The target, a bacterial bAvd-like domain-containing protein: MSSGSIPTVYVQWETFLHWLLDRTEGFPKRLRFTLTSRIDNRALDVFERLVEARYSRDKINLLSAINRDLEILRLLLRIAHDRRALDHRAFDHATVQIDTTGRMIGGWLRQQRQRSNTR

The starting design, an antibody Fv: VH: EVQLVESGGGLVQPGGSLRLSCAASGFTFNYRYMHWVRQAPGKGLEWVASISASFSLAYYADSVKGRFTISADTSKNTAYLQMNSLRAEDTAVYYCARNGKPDTPIPFGYWGQGTLVTVSS VL: DIQMTQSPSSLSASVGDRVTITCRASQSIDDFLAWYQQKPGKAPKLLIYSADSLQSGVPSRFSGSRSGTDFTLTISSLQPEDFATYYCQQGFVDGITFGQGTKVEIK

Co-folded model of the target and the binder:
Amino acid sequence: MSSGSIPTVYVQWETFLHWLLDRTEGFPKRLRFTLTSRIDNRALDVFERLVEARYSRDKINLLSAINRDLEILRLLLRIAHDRRALDHRAFDHATVQIDTTGRMIGGWLRQQRQRSNTR
Amino acid sequence: EVQLVESGGGLVQPGGSLRLSCAASGFTFNYRYMHWVRQAPGKGLEWVASISASFSLAYYADSVKGRFTISADTSKNTAYLQMNSLRAEDTAVYYCARNGKPDTPIPFGYWGQGTLVTVSS
Amino acid sequence: DIQMTQSPSSLSASVGDRVTITCRASQSIDDFLAWYQQKPGKAPKLLIYSADSLQSGVPSRFSGSRSGTDFTLTISSLQPEDFATYYCQQGFVDGITFGQGTKVEIK
């Protein structure tokens, strides 16, 4: 990435991550070591992979892994909604934020594949 | 209601220093990025610096890197821009800004009214 | 770096006219583009985000569209209060870049 820039994908995911962790803190205690921990860990893994992808030459593999993490998060959050740990409004918000991040990752992948093809 | 109020602008000689402040109300810094964007007289907008208050991660435009330092004091809900080794080309109105929610990455939905910095002999 | 090129640099139009401003990205930025209005002596105001989504409180005469890397802001019926300078801004993945601005003068 260029010197003198801000990784706008960090702004997107960090903002959502804080919101998400606040929401999962309110989940029923019986879900803590199953559903809650899986959601929290997956969301933190996405952030860690975003940081790694910025500095790694293996960006395509990392970005593809993030796409898979986002799909898994969508499913886990739907389960949380079905079990009434997330209300409808919170679930809709999370869906929008994950979809927005997914479009950023998809565009980043296209950019990296184009660079790979022109080398 | 979200409000951002800049202060600390003024007239300074080349090589001098100023510290700008952005006092925020209506939200907490802990979960937000804060930004500085400047506009030279009669010119367009230029991003200057950003900070994540939660992680104290700061990012700078190449034109100011090494001379400017962005910081945040979450206890005072205030962001700062320390400007050192000022040059004539740093003359501008300086705005602080915050992301709009829940939207795209970096649409600046909230802006202060700006503070003028003039670097002149 | 992603460069944003606005056109025209300025235009004059009459109240009631349809006004179109364009912004071209130097590479694909998907729909991660915003439009701002700035009146003299005031801070910029967000009008459009995600290329075509209207910010809350913005009149419906403003609209945005995208065709590939070309983005358009349209004012369907220009009003006296629309005298301003308009900026596009990209925020795709990494970096923040503004277009150079388009000044709209009412005549």

The site is mostly helical. It runs from a loop at S5 and I6 along the helix spanning P7 to W19, and includes F47, R54 and a helical face from H93 to Q111. Target residues have no prefix, while H: and L: mark the binder's heavy and light chains, each numbered sequentially. Every structure and every effect on binding described here is a computational prediction, not a measurement.

The first design makes the change H:Y31E in CDR-H1, and predicted affinity falls sharply from the start. The tyrosine rests against H18, whereas glutamate finds no lasting partner. The hydrogen bonds from H:Y33 and H:S52 to E14 also disappear. Losing a ring while adding negative charge near an acidic patch may unsettle this whole corner.

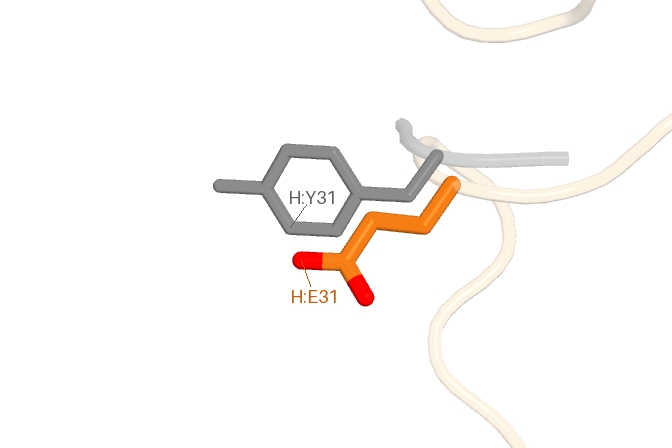
H:Y31E, with the old binder laid onto the new pose, the old side chain gray and the new one orange; target residues, blue in close-ups, are too distant to appear here. Only one of the repeated predictions is pictured each time, with dashes for its possible hydrogen bonds; the text follows the consensus of the predictions, so the two can differ.

H:Y31H + L:V93S ranks worse than the start. Histidine keeps the contact with H18 and adds a hydrogen bond to it. In CDR-L3, serine still touches W108 but gives up valine's contact with M104 and its backbone hydrogen bonds to T8 and V9. The light-chain losses look costly, though neither change is isolated.

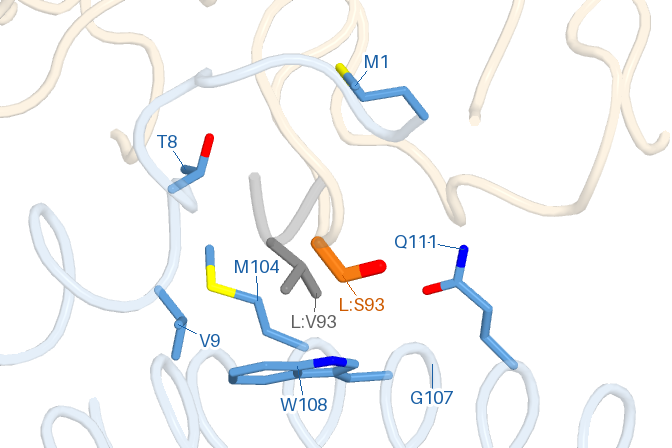
L:V93S, with target residues including T8, V9, M104 and W108.

With H:D103G + L:G95A, predicted affinity falls steeply. Beforehand, H:D103 in CDR-H3 only grazes Q97, and L:G95 bonds backbone to backbone with I6. The new complex cannot be modelled reliably, so there are no contacts to explain the drop.

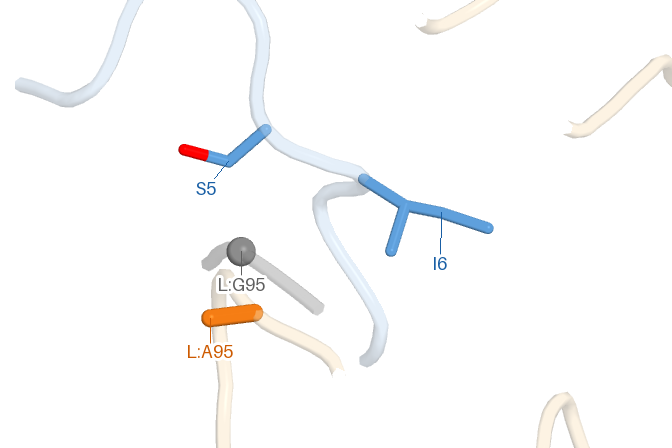
L:G95A beside target S5 and I6.

L:G91I leaves predicted affinity about level, and the start remains the running best. This CDR-L3 position hydrogen-bonds to T8 through its backbone, which isoleucine can do as well as glycine. The larger side chain apparently fits, but makes no target contact of its own.

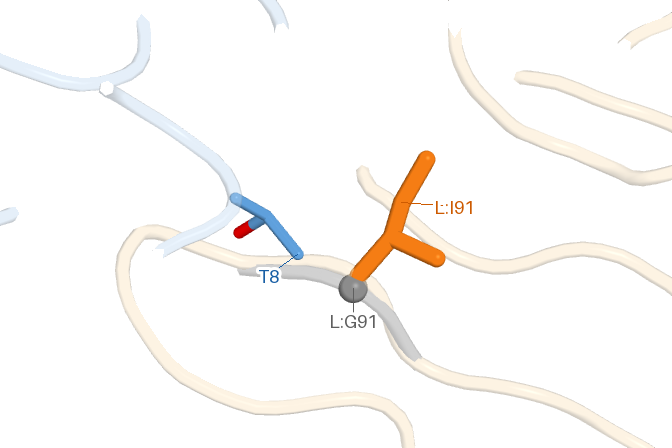
L:G91I next to target T8.

The design carrying L:G95R ranks worse. Arginine reaches S5, but the backbone bond to I6 is gone, as are H:W47's contacts with G4 and S5 and H:S50's with I6. Glycine probably lets the target's loop approach more closely than a side chain allows.

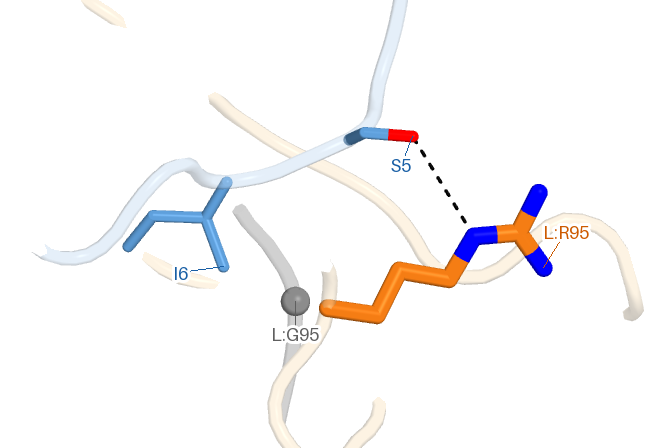
L:G95R with target S5 and I6.

Combining H:F55K + L:V93S sends predicted affinity far down. The pair removes a CDR-H2 ring that lies against E14 and F47, along with the valine that meets M104 and W108. Making both patches more polar is a plausible cause, but the binder's new placement is too uncertain to confirm it.

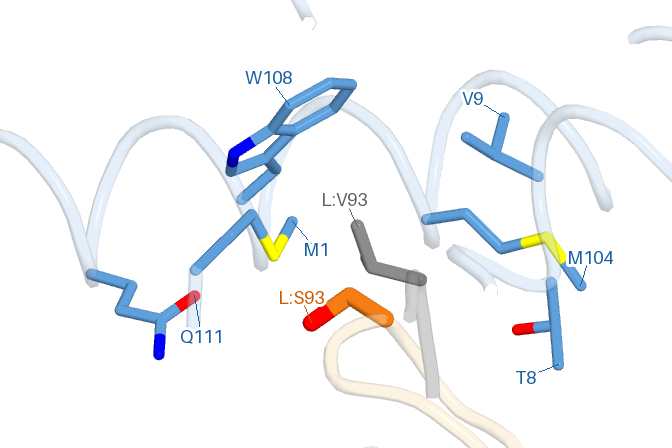
L:V93S, shown with target T8, V9, M104, W108 and Q111.

H:Y33W + L:D31W ranks below the start. In CDR-H1, tryptophan retains tyrosine's contacts with I6 and V11 and the hydrogen bond to E14, but no longer nestles against E14. In CDR-L1, a salt bridge to R103 gives way to a glancing touch. The lost charge pairing may matter, although the effects cannot be separated.

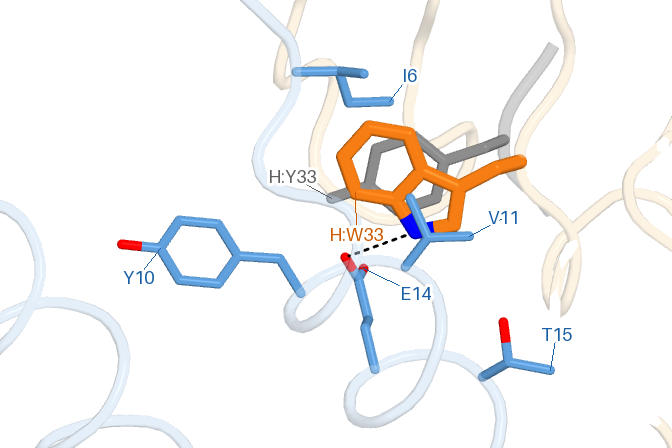
H:Y33W among target I6, Y10, V11, E14 and T15.

With H:P102V + H:I106L, both in CDR-H3, predicted affinity rises, and this design becomes the running best. The proline only skims Q97, while valine settles against W19. Leucine keeps isoleucine's contact with T8 and also reaches V11, Q12 and M104. The two are the same size, so leucine's branching farther from the backbone seems to suit this space between helices. Either change, or both, could supply the gain.

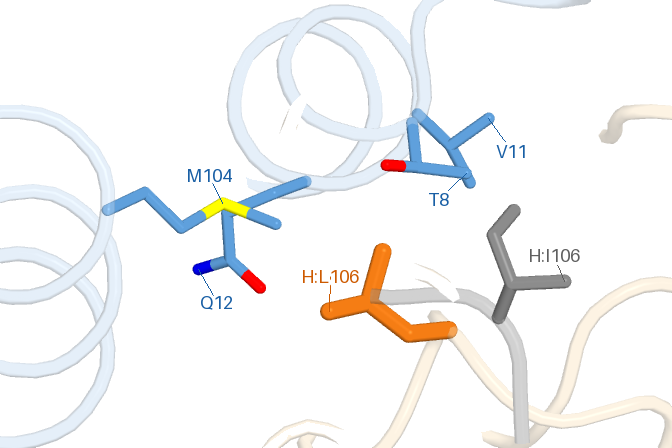
H:I106L with target T8, V11, Q12 and M104.

Adding H:D103L to that design makes it rank worse. The backbone hydrogen bond this position now makes to Q97 survives, and leucine adds a contact with H93, while L:I96 loses touch with T8. These contacts do not clearly explain the result; the position may simply be exposed enough to prefer a charged side chain.

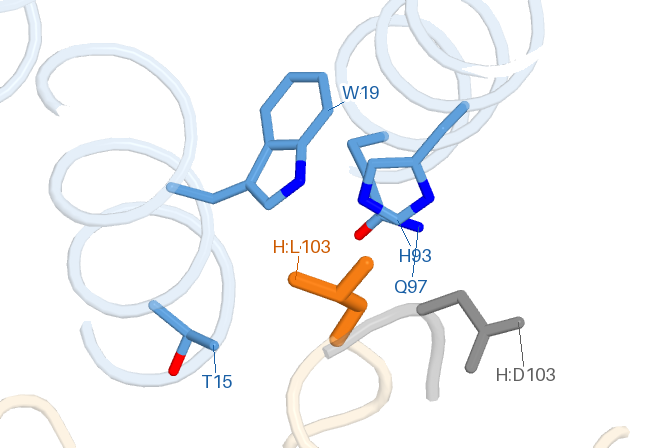
H:D103L with target T15, W19, H93 and Q97.

L:I96F in CDR-L3 ranks better and is carried forward alongside H:P102V + H:I106L. Phenylalanine holds on to I6 and T8, as isoleucine does, and extends to V11. The larger ring likely covers this mostly nonpolar patch more fully.

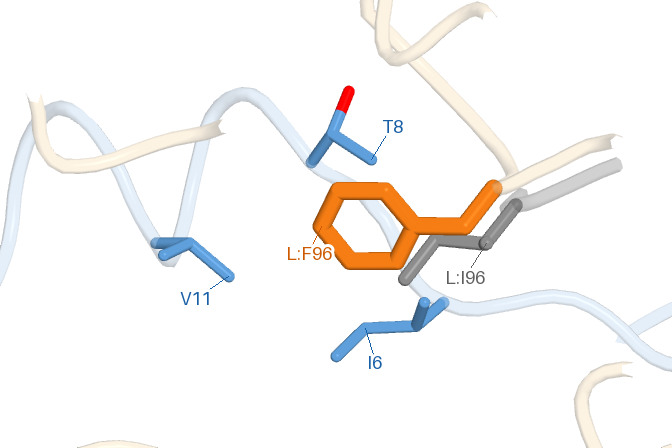
L:I96F beside target I6, T8 and V11.

Predicted affinity falls far below the running best with H:V102H + L:F96L. Histidine leaves W19 and merely brushes Q97, while leucine keeps I6 and T8 but stops short of V11. H:Y33 and H:Y59 also lose contact with Y10. This fits a need for nonpolar coverage at W19 and V11, without showing which matters more.

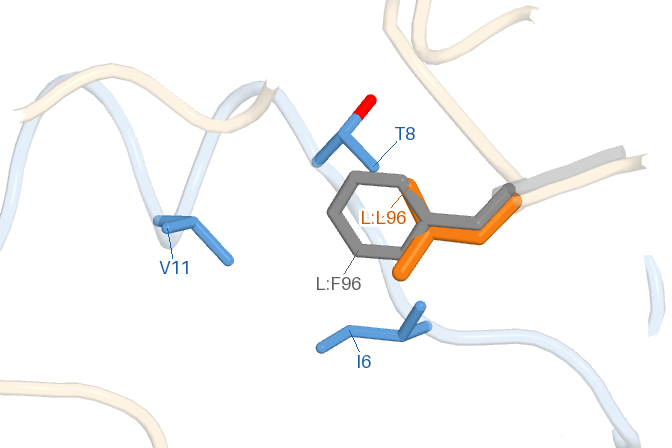
L:F96L beside target I6, T8 and V11.

On its own, L:V93N ranks far worse. In the running best, valine leans on W108; with asparagine, no dependable bound arrangement emerges. That leaves the structural cause unknown.

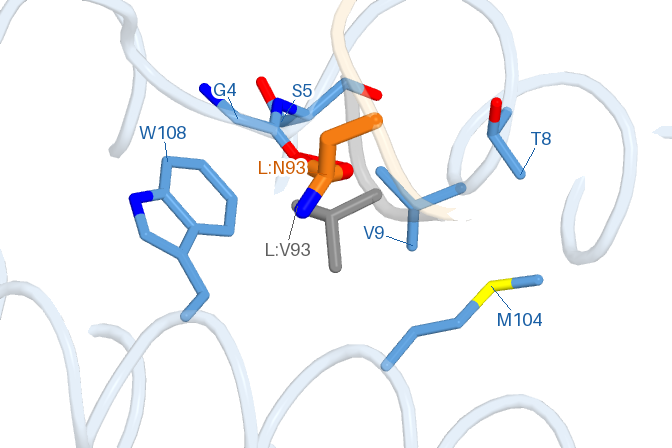
L:V93N, with target residues including S5, T8, V9, M104 and W108.

H:Y59V in CDR-H2 brings a large fall in predicted affinity. Tyrosine spans I6, P7, Y10 and R54, whereas the much smaller valine meets only I6 and T8. The binder shifts, picking up contacts around T15, H18 and W19 but breaking H:Y33's hydrogen bond to E14. The broad ring appears to help hold the binder in position.

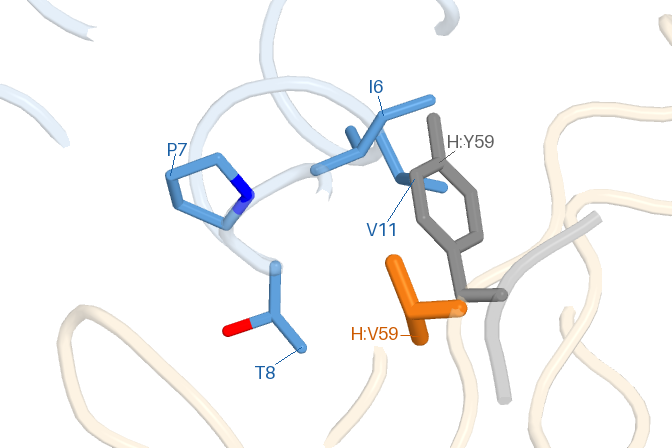
H:Y59V, with the old binder laid onto the new pose, near target I6, P7, T8 and V11.

L:G91V + L:V93N ranks better, and both changes join the running best. L:V91 trades glycine's backbone bond to T8 for faint contact with T8 and M104, and L:N93 touches I6 instead of W108. The heavy chain adjusts too: H:W47 moves from S5 and I6 to P7, while H:L57 and the backbone of H:A58 engage R54. Since L:V93N alone ranks far worse in the same background, its effect depends on L:G91V, perhaps because the pair reseats the target's loop. What L:G91V would do alone is untested.

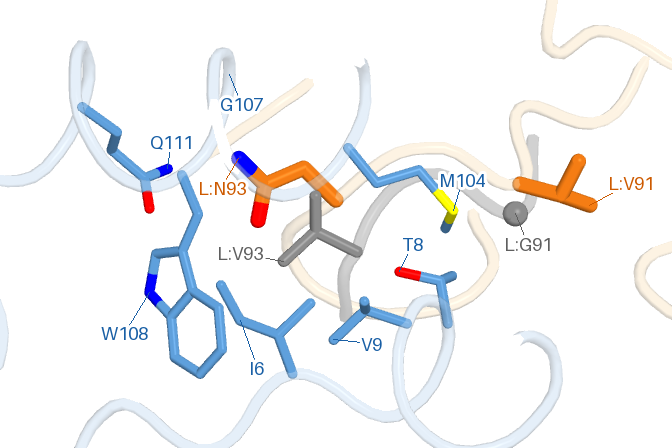
L:G91V + L:V93N, with target residues including I6, T8, M104 and W108.

Predicted affinity drops heavily with L:F92S. Serine preserves this CDR-L3 position's backbone hydrogen bond to T8, but cannot replace the ring lying across R103, M104 and G107. A glycine such as G107 leaves a shallow hollow on a helix, which a flat ring is probably well suited to cover.

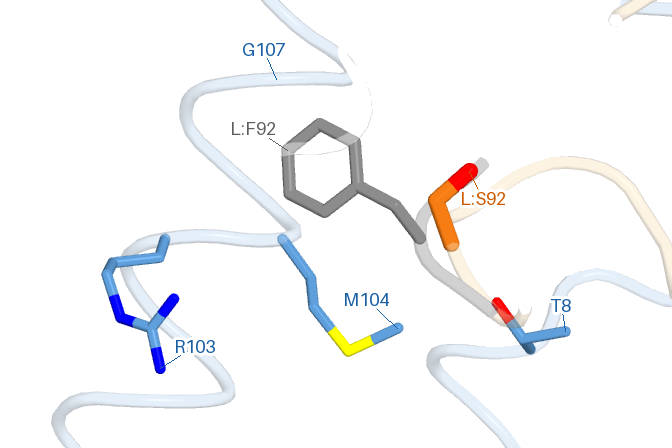
L:F92S with target T8, R103, M104 and G107.

L:F92W ranks worse than the running best. Tryptophan touches the same residues as phenylalanine and keeps the bond to T8, yet H:Y59 loses I6 and H:N99 loses V11. Taken with the larger drop for serine, this suggests that a ring helps here but extra bulk disturbs the fit elsewhere.

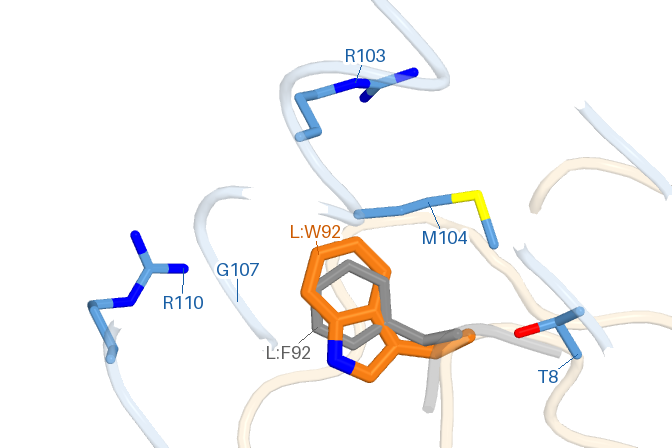
L:F92W with target T8, R103, M104, G107 and R110.

The best design overall carries H:P102V + H:I106L + L:G91V + L:V93N + L:I96F. It ranks far better than the start, and its interface is predicted with confidence.

Its sequence: VH: EVQLVESGGGLVQPGGSLRLSCAASGFTFNYRYMHWVRQAPGKGLEWVASISASFSLAYYADSVKGRFTISADTSKNTAYLQMNSLRAEDTAVYYCARNGKVDTPLPFGYWGQGTLVTVSS VL: DIQMTQSPSSLSASVGDRVTITCRASQSIDDFLAWYQQKPGKAPKLLIYSADSLQSGVPSRFSGSRSGTDFTLTISSLQPEDFATYYCQQVFNDGFTFGQGTKVEIK

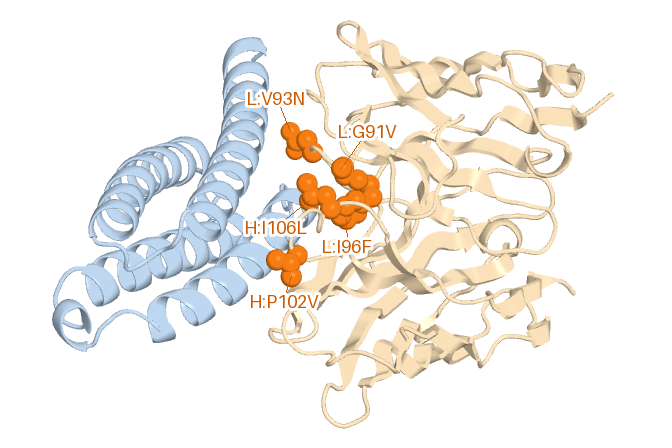
The whole final complex, with the target pale blue, the binder pale orange and the side chains that differ from the start as orange spheres.

Against this target, the predictions favor well-fitted nonpolar side chains along the P7 to W19 helix: valine at H:102 against W19, leucine at H:106 between V11 and M104, and phenylalanine at L:96, which ends up against P7 and T8. The evidence for the leucine comes only from a paired change. They also favor aromatic rings at H:Y31 against H18, H:Y59 across I6, P7, Y10 and R54, and L:F92 over R103, M104 and G107. Around these, the best design keeps polar partners for the target's charges, with the hydroxyls of H:Y33 and H:S52 bonding to E14, and L:D30 and L:D31 pairing with R103.

The predictions argue against shrinking those rings, enlarging L:F92 to tryptophan, or placing leucine at H:103 or arginine at L:95. They favor asparagine at L:93 only when it comes with valine at L:91, so those two positions are best chosen together.